# Designing a minibinder against ALG13

An arginine stands beside a patch of leucine, isoleucine and phenylalanine side chains on ALG13, placing a positive charge next to a largely nonpolar surface. The target is this UDP-N-acetylglucosamine transferase subunit from Trichosporonaceae (possibly one domain of it), and the binder is a helical protein of 66 residues.

Target sequence: MSTQTQTKGKTLLVTVGSTQFAELSDAVLAESTIAALRAAGVSTLIVQLGFAPIPAHVAAVVGREGGKGEVGGLRVEVMRYTGSPGEMDALMRSADGVVSHAGSGSILAALRMPRPLLVVPNDALMDDHQQELAEALKEGGYLSVSDVDQLAAGVQEMFGTQHKPFPPAKPERFAAILDETAGFV

Starting binder: MLSKAEEIFIRRFFRNIRQLRKEGIGISPDVALMLLDHLMDSVDPDDDEQVDRLLRSTVDRLRAAR

Predicted structure:
């Protein structure tokens, strides 16, 4: 559409927390993925990638240590780390959706905020329980899961799905949760 | 994001969940995360004695509820 009508674009945050997950950052910053994300309505892409190398076509625009620029029609911001836990929370709050490496803390933060969440497992860094957690939460309707090969489709699913709200932590619910566990096991 | 102490607390919590599963006490992962969320609201993760008591108490209550 070449008219004056414009739609509000979405901000997507991709984070690896304190880990390295070069496969995720390479996949999300690939030219084909950026094009697919733009087609899915993303206008701003924020990538926190730790020590992973910044791909050459991105580094030419944002610098080798990160920064901001336009890549494939998206506003792209790349950073290695945030300065504090509060900065990551602010990034998540600013984003319309989050892609995460599936650390249990990142999952909990996104669900509590809440923000739509796509989890991409990193088998090398996750213990067996964290992967089981992500799949159970997907089956429960709380979040989306994909591998790196299907990132753009996963992001589209995440934005197109009305995820079930995660119950708030209230002191009176703790005992009820324990009782429900006993009754259903 | 989480502090290092909070990350250690979370790892210890899920280690206990795996141990309970080995004992035949199956706790669904979504319920486990809800329990963790409640514990994180009340714990000082830098207080080793409080952490030990909280985790032990939670595990004991889960064993008693089976």
């Amino acid at each position: 559409m070449s008219t004056q009508t414009q739609t509000k674009g979405k901000t997507l945050l991709v984070t690896v927390g304190s880990t390295q997950f070069a496969e995720l950052s390479d996949a999300v910053l690939a030219e084909s993925t950026i094009a697919a994300l733009r087609a899915a309505g993303v206008s701003t892409l924020i990538v926190q990638l730790g020590f992973a190398p910044i791909p050459a076509h991105v580094a030419a625009v944002v610098g080798r240590e990160g920064g901001k620029g336009e890549v494939g029609g998206l506003r792209v911001e790349v950073m290695r780390y945030t300065g504090s836990p509060g900065e990551m929370d602010a990034l998540m709050r600013s984003a319309d959706g989050v892609v995460s490496h599936a650390g249990s803390g990142s999952i909990l933060a996104a669900l509590r905020m809440p923000r739509p969440l796509l989890v991409v497992p990193n088998d090398a860094l996750m213990d067996d329980h964290q992967q089981e957690l992500a799949e159970a939460l997907k089956e429960g309707g709380y979040l989306s899961v994909s591998d790196v090969d299907q990132l753009a489709a996963g992001v589209q699913e995440m934005f197109g799905t009305q995820h079930k709200p995660f119950p708030p932590a209230k002191p009176e619910r703790f005992a009820a949760i324990l009782d429900e566990t006993a009754g259903f096991v | 994001m989480l502090s290092k102490a909070e990350e250690i607390f979370i790892r210890r919590f899920f280690r206990n969940i795996r141990q309970l599963r080995k004992e035949g006490i199956g706790i669904s992962p979504d319920v486990a995360l809800m329990l963790l969320d409640h514990l994180m609201d009340s714990v000082d993760p830098d207080d080793d004695e409080q952490v030990d008591r909280l985790l032990r108490s939670t595990v004991d209550r889960l064993r008693a509820a089976r």

All structures and effects here are a model's predictions, plausible but untested by experiment. Each design applies a few swaps to the best design so far and is compared with it. The starting binder has no reliable placement on the target.

## Helix 2 and the nonpolar patch

The first design swaps P to A at position 29, D to N at position 37 and H to D at position 38, all in binder helix 2 and none with known contacts. Predicted binding is about the same. The binder still has no clear placement, so the starting sequence stays.

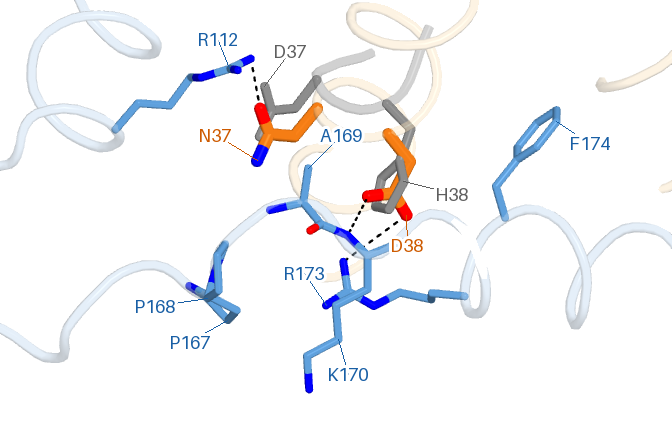
H to D at position 38 and D to N at position 37 near target R112, P167 and F174, with old side chains gray, new ones orange and target residues blue. Here and below, any dashes link polar atoms that lie close in one sampled model; the text follows the consensus of the predictions, so the two can differ.

Next come F to Q at position 14 in helix 1, with L to I at position 33 and L to F at position 39 in helix 2, again without known contacts. The set is expected to reduce affinity and is dropped. Neither version docks reliably, so contacts cannot explain why.

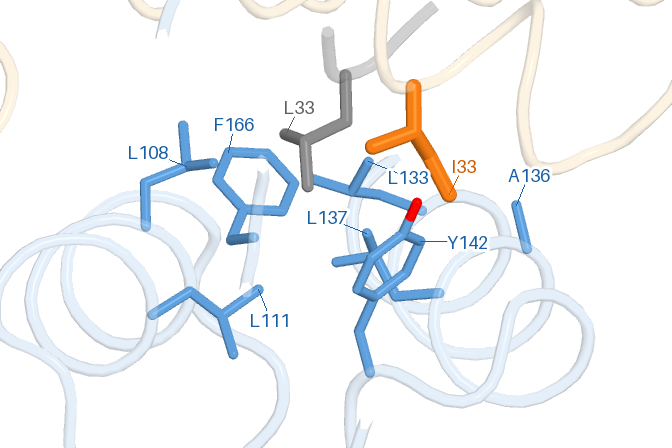
L to I at position 33, with target L108, L133, L137 and F166.

Also from the unplaced starting binder, a design swaps D to L at position 30 and L to F at position 33. The calculation favors this pair, and it becomes the best design so far. The binder now docks: its L30 rests on target Y142, and its F33 sits among target I107, L108, L133, L137 and F166. A broad ring probably fills this patch well, while leucine spares a charge from lying against it, though neither swap is tested alone.

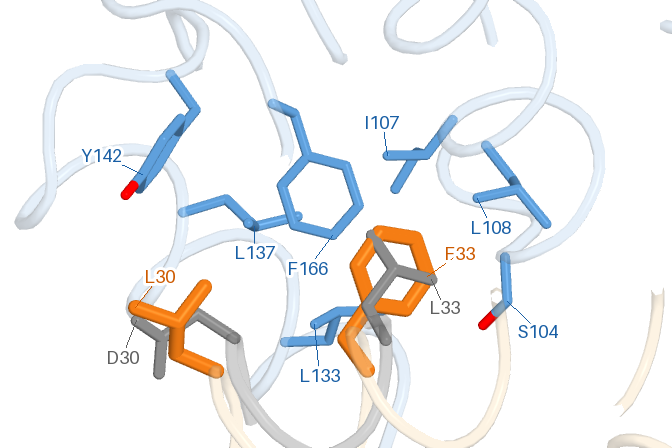
L to F at position 33 and D to L at position 30, with target I107, L108, L133, L137, Y142 and F166.

## The N terminus and the surroundings of target R112

Binder M1, in the N-terminal loop, touches target M88, and binder L39 touches target T181. Swapping M to Y at position 1 and L to M at position 39 is predicted to be harmful. The docking becomes uncertain and both are discarded. A rigid tyrosine may fit poorly where methionine can bend.

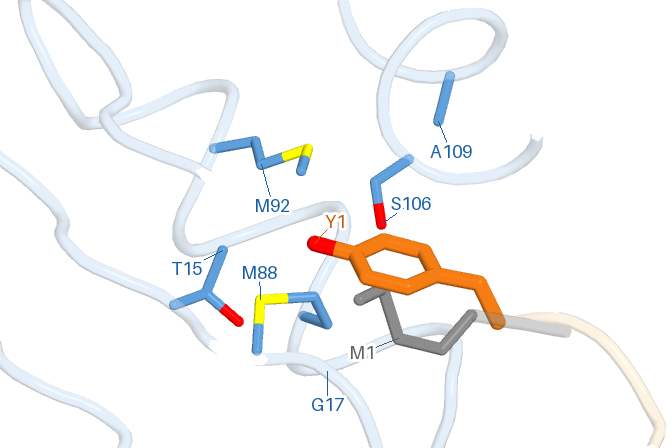
M to Y at position 1, with target M88, M92 and S106.

The following design swaps L to F at position 2, D to N at position 37 and S to A at position 57. Beforehand, binder L2 touches target G105, and S57 in helix 3 grazes target F184. Binder D37 lies against target L108 and F166, with a salt bridge and a backbone hydrogen bond to target R112.

Predicted binding is much stronger, and all three carry forward. Binder F2 covers target G105, L108 and A109, while A57 makes no lasting contact. Binder N37 trades the salt bridge for a hydrogen bond to R112, adds one to the target's P167 backbone and reaches A169. Binder M1 also gains target M92 and S106, and binder L36 gains L108. Wider nonpolar coverage probably helps, as may an amide that can both donate and accept hydrogen bonds, but the credit is shared.

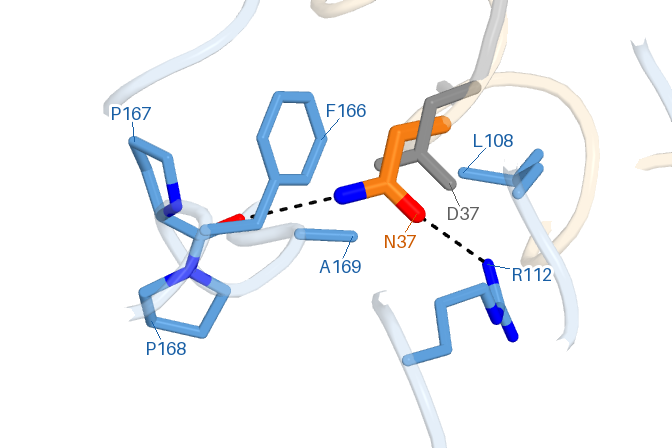
D to N at position 37, with target L108, R112, F166, P167 and A169.

## The central patch and its borders

Binder E7 skims target G105 and S106, V31 touches target T181, and F33 occupies the nonpolar patch. A design with E to Q at position 7, V to I at position 31 and F to M at position 33 is predicted to be harmless, but offers no gain and is not kept. Binder Q7 and I31 have no persistent contacts, and binder R18 loses its salt bridge to target D127. Binder M33 retains target L108, L133 and F166, suggesting that a long, flexible side chain can substitute for the ring.

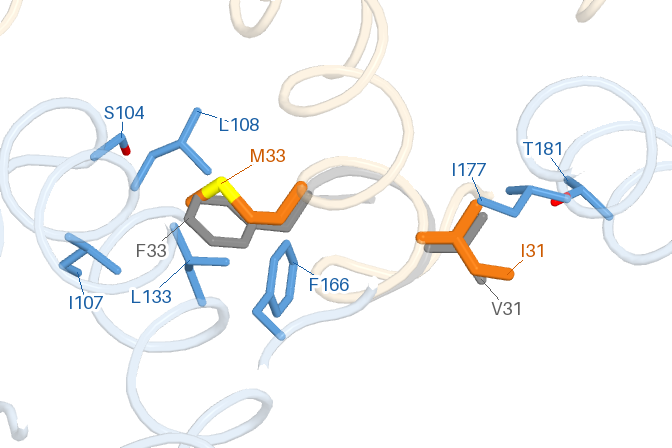
F to M at position 33 and V to I at position 31, with target L108, L133, F166 and T181.

Another design swaps F to P at position 14, F to L at position 33 and D to F at position 60. Binder F14 touches target S104, F33 fills the patch, and D60 has no regular partner. The calculation strongly disfavors the set, and the binder loses its defined placement. Proline likely disrupts helix 1, and position 33 returns to the leucine of the unplaced starting binder; either could matter.

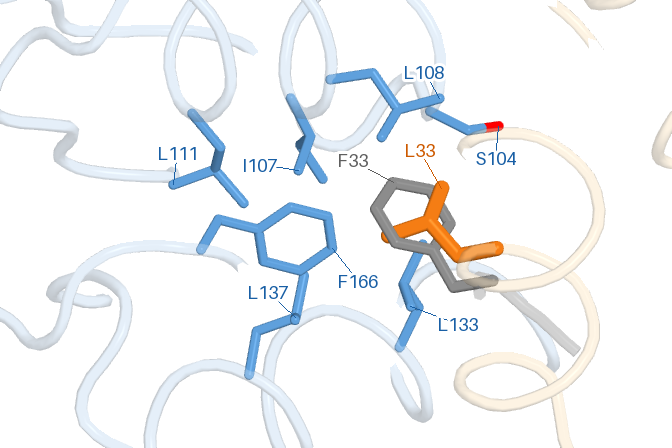
F to L at position 33, with target I107, L108, L133, L137 and F166.

Binder I10 brushes target S104 and G105, while N37 hydrogen-bonds to target R112 and the P167 backbone. Swapping I to M at position 10 and N to Q at position 37 is expected to reduce affinity. Binder M10 packs more fully, but Q37 keeps only the P167 hydrogen bond, and binder L36 leaves target L108. The longer amide may be unable to engage both partners at once.

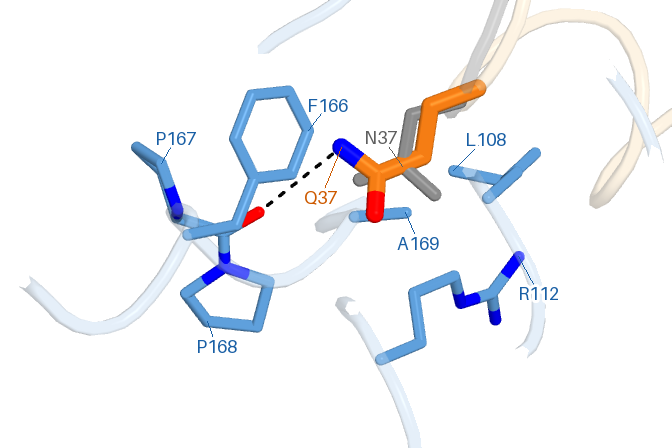
N to Q at position 37, with target R112, F166 and P167.

Next are L to V at position 35, N to W at position 37 and H to M at position 38. Binder L35 touches target F174 and L178, N37 bridges R112 and P167, and H38 touches target P171 and F174. Predicted binding is weaker. Binder W37 reaches target L111 but keeps only the backbone hydrogen bond to R112. Binder V35 scarcely reaches L178, and M38 moves onto it. Extra bulk apparently cannot make up for the lost hydrogen bonds and F174 contacts.

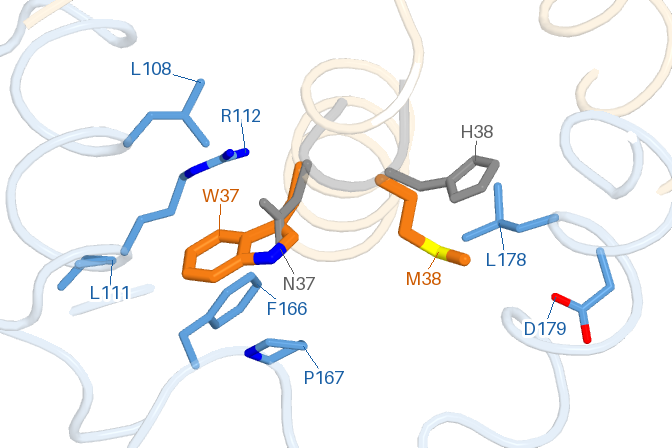
N to W at position 37 and H to M at position 38, with target L111, R112, F166 and L178.

## The N terminus, helix 1 and their neighbors

In the best design so far, binder M1 nestles among target P85, M88, M92 and S106, its backbone hydrogen-bonded to target D89, and N37 still links R112 and P167. Swapping M to Y at position 1 and N to I at position 37 is predicted to be very harmful. No reliable docking remains, as in the earlier design with this tyrosine. Isoleucine also lacks the amide's hydrogen bonding, so both swaps are suspect.

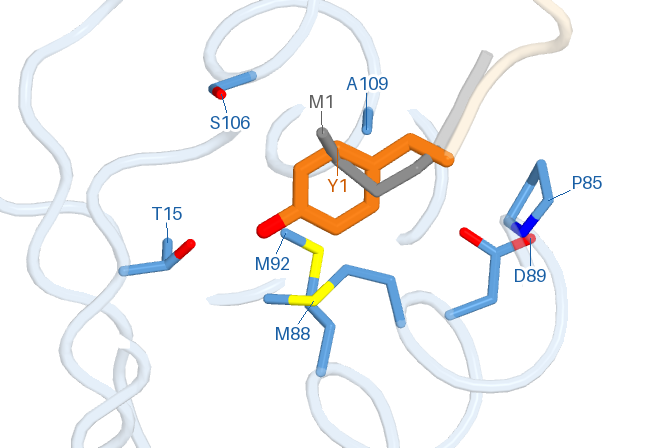
M to Y at position 1, with target P85, M88, D89, M92 and S106.

Now come F to L at position 2, P to V at position 29 and R to D at position 61. Binder F2 covers target G105, L108 and A109; P29 touches target E132, L133 and A136; and R61 touches target L178. The calculation disfavors this design. Binder L2 keeps only G105, V29 loses A136, D61 makes just glancing contacts, and binder M1 loses M92 and S106. The ring at position 2 may help seat the whole N terminus.

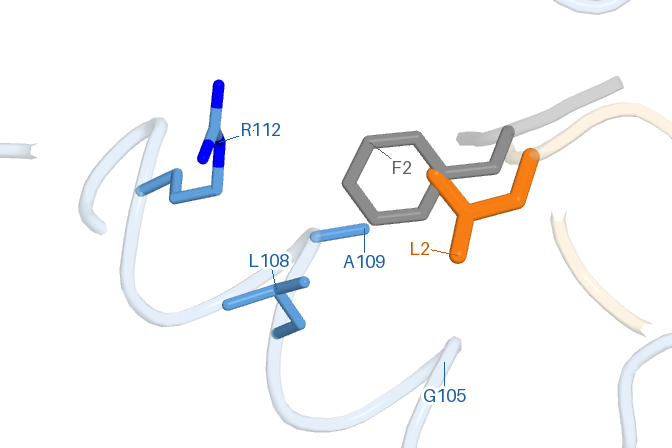
F to L at position 2, with target G105, L108, A109 and R112.

Binder R18 forms a salt bridge with target D127 and leans on H129, while N37 holds its hydrogen bonds. With R to H at position 18 and N to L at position 37, predicted binding is far weaker and the placement becomes uncertain. An earlier design lost the D127 bridge without penalty, which points toward leucine's inability to form side-chain hydrogen bonds, although histidine may contribute.

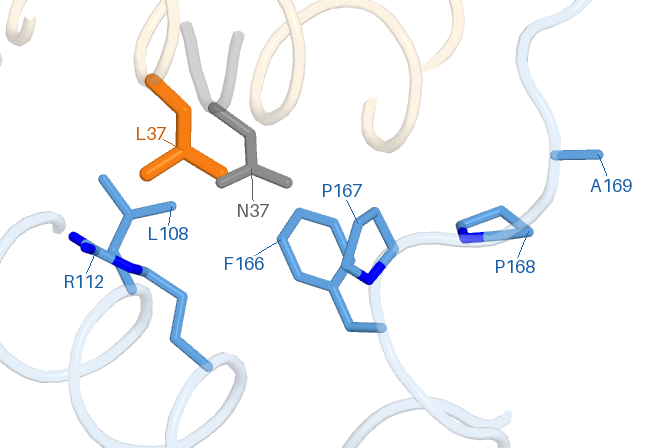
N to L at position 37, with target R112, F166 and P167.

In helix 1, binder I10 lightly touches target S104 and G105, and R21 pairs with target E132. Swapping I to V at position 10 and R to K at position 21 is expected to reduce affinity sharply. Binder V10 only grazes S104, K21 has no stable partner, and binder F2 loses target A109. These modest contact changes do not readily explain so large an effect.

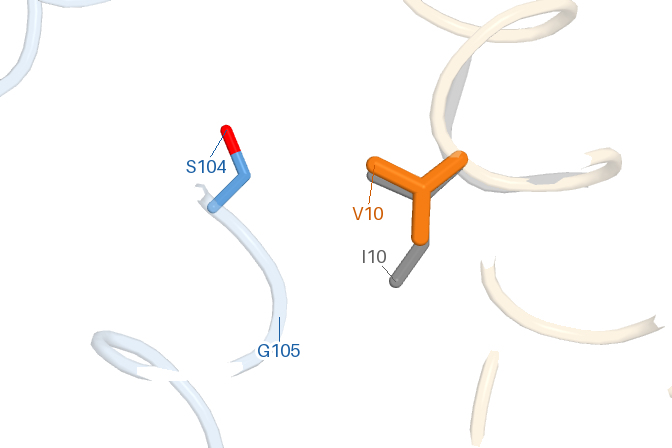
I to V at position 10, with target S104 and G105.

## The target's proline-rich loop and C terminus

Binder M34 touches target P167, and M40 barely reaches target L108 and R112. Swapping M to P at position 34 and M to L at position 40 is predicted to be helpful, giving a new best design so far. Binder P34 lies against target F166 and P168, while L40 remains marginal.

The binder also shifts. Its F2 gains target R112 and its L30 gains L137 and G140, while its M1, P29 and N37 lose M92, E132 and L108, respectively. Proline often strains a helix, but near the start of helix 2 it may be tolerated and let the binder settle closer to the loop.

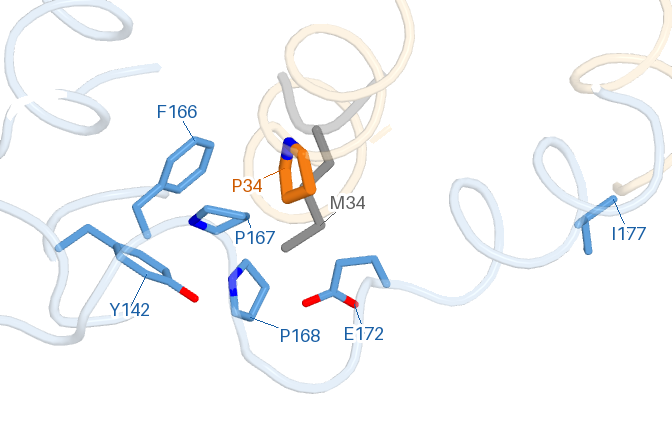
M to P at position 34, with target F166, P167 and P168.

Binder D41 forms a salt bridge with target R112, and S42 touches target V185. A design with D to S at position 41 and S to A at position 42 is expected to reduce affinity. Neither new residue holds a contact, and losing the charge partner for R112 is the likelier cause.

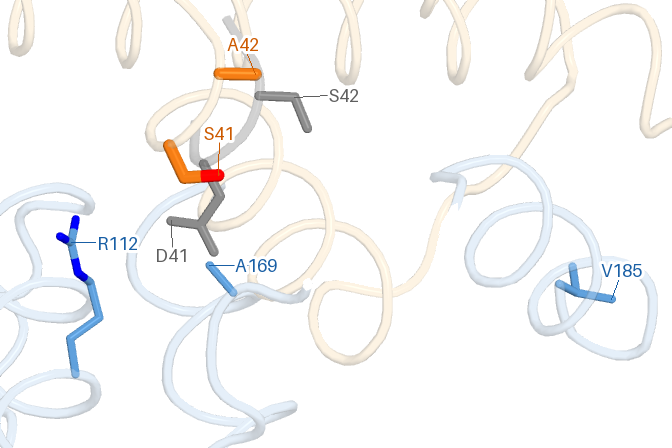
S to A at position 42 and D to S at position 41, with target R112 and V185.

Binder R21 pairs with target E132, and L54 in helix 3 rests on target V185. Swapping R to N at position 21 and L to I at position 54 leaves predicted binding essentially unchanged, so neither is kept. Binder N21 loses the bridge and I54 merely brushes target F184, while binder N37 and L39 regain target L108 and T181. The E132 bridge thus looks dispensable here, and its loss alone probably does not explain the earlier valine and lysine design.

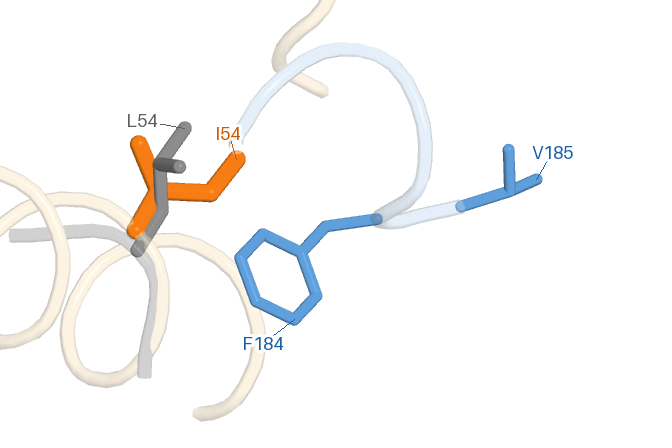
L to I at position 54, with target F184 and V185.

## The whole interface

The best design overall carries F2, L30, F33, P34, N37, L40 and A57 as its changes from the start. Its predicted binding is far stronger than the starting binder's, and its interface is modelled with confidence.

Final binder: MFSKAEEIFIRRFFRNIRQLRKEGIGISPLVAFPLLNHLLDSVDPDDDEQVDRLLRATVDRLRAAR

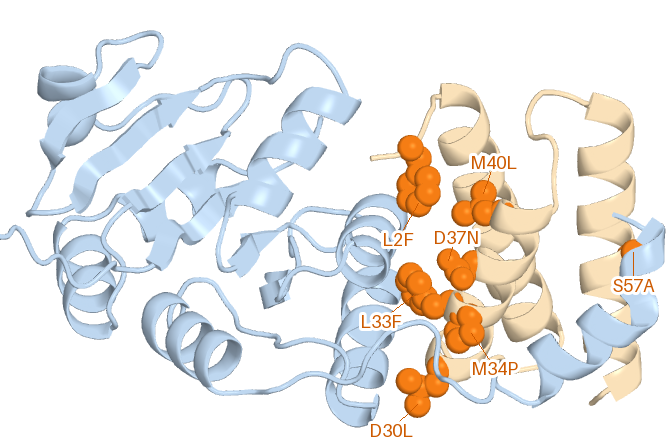
The final complex, with the target pale blue, the binder pale orange and side chains that differ from the start as orange spheres.

The predictions favor a nonpolar center with precise polar contacts at its edge. Binder position 33 needs a large hydrophobic side chain for the patch around target L108, L133 and F166: phenylalanine, with methionine apparently tolerated. Leucine at binder position 30 and proline at 34 extend the packing toward target Y142 and P168. At the binder's N terminus, methionine suits target P85 and M88, and phenylalanine at position 2 suits G105, L108 and A109. Beside target R112, the predictions favor asparagine at binder position 37 and aspartate at 41.

Designs fare worse with tyrosine at binder position 1, a return to leucine at 2 or 33, replacements for I10 or F14, or a longer or nonpolar side chain at 37. Every swap comes with others, so these cautions are inferences from combinations. The outer salt bridges to target D127 and E132 appear to matter less than the central packing and the contacts with R112.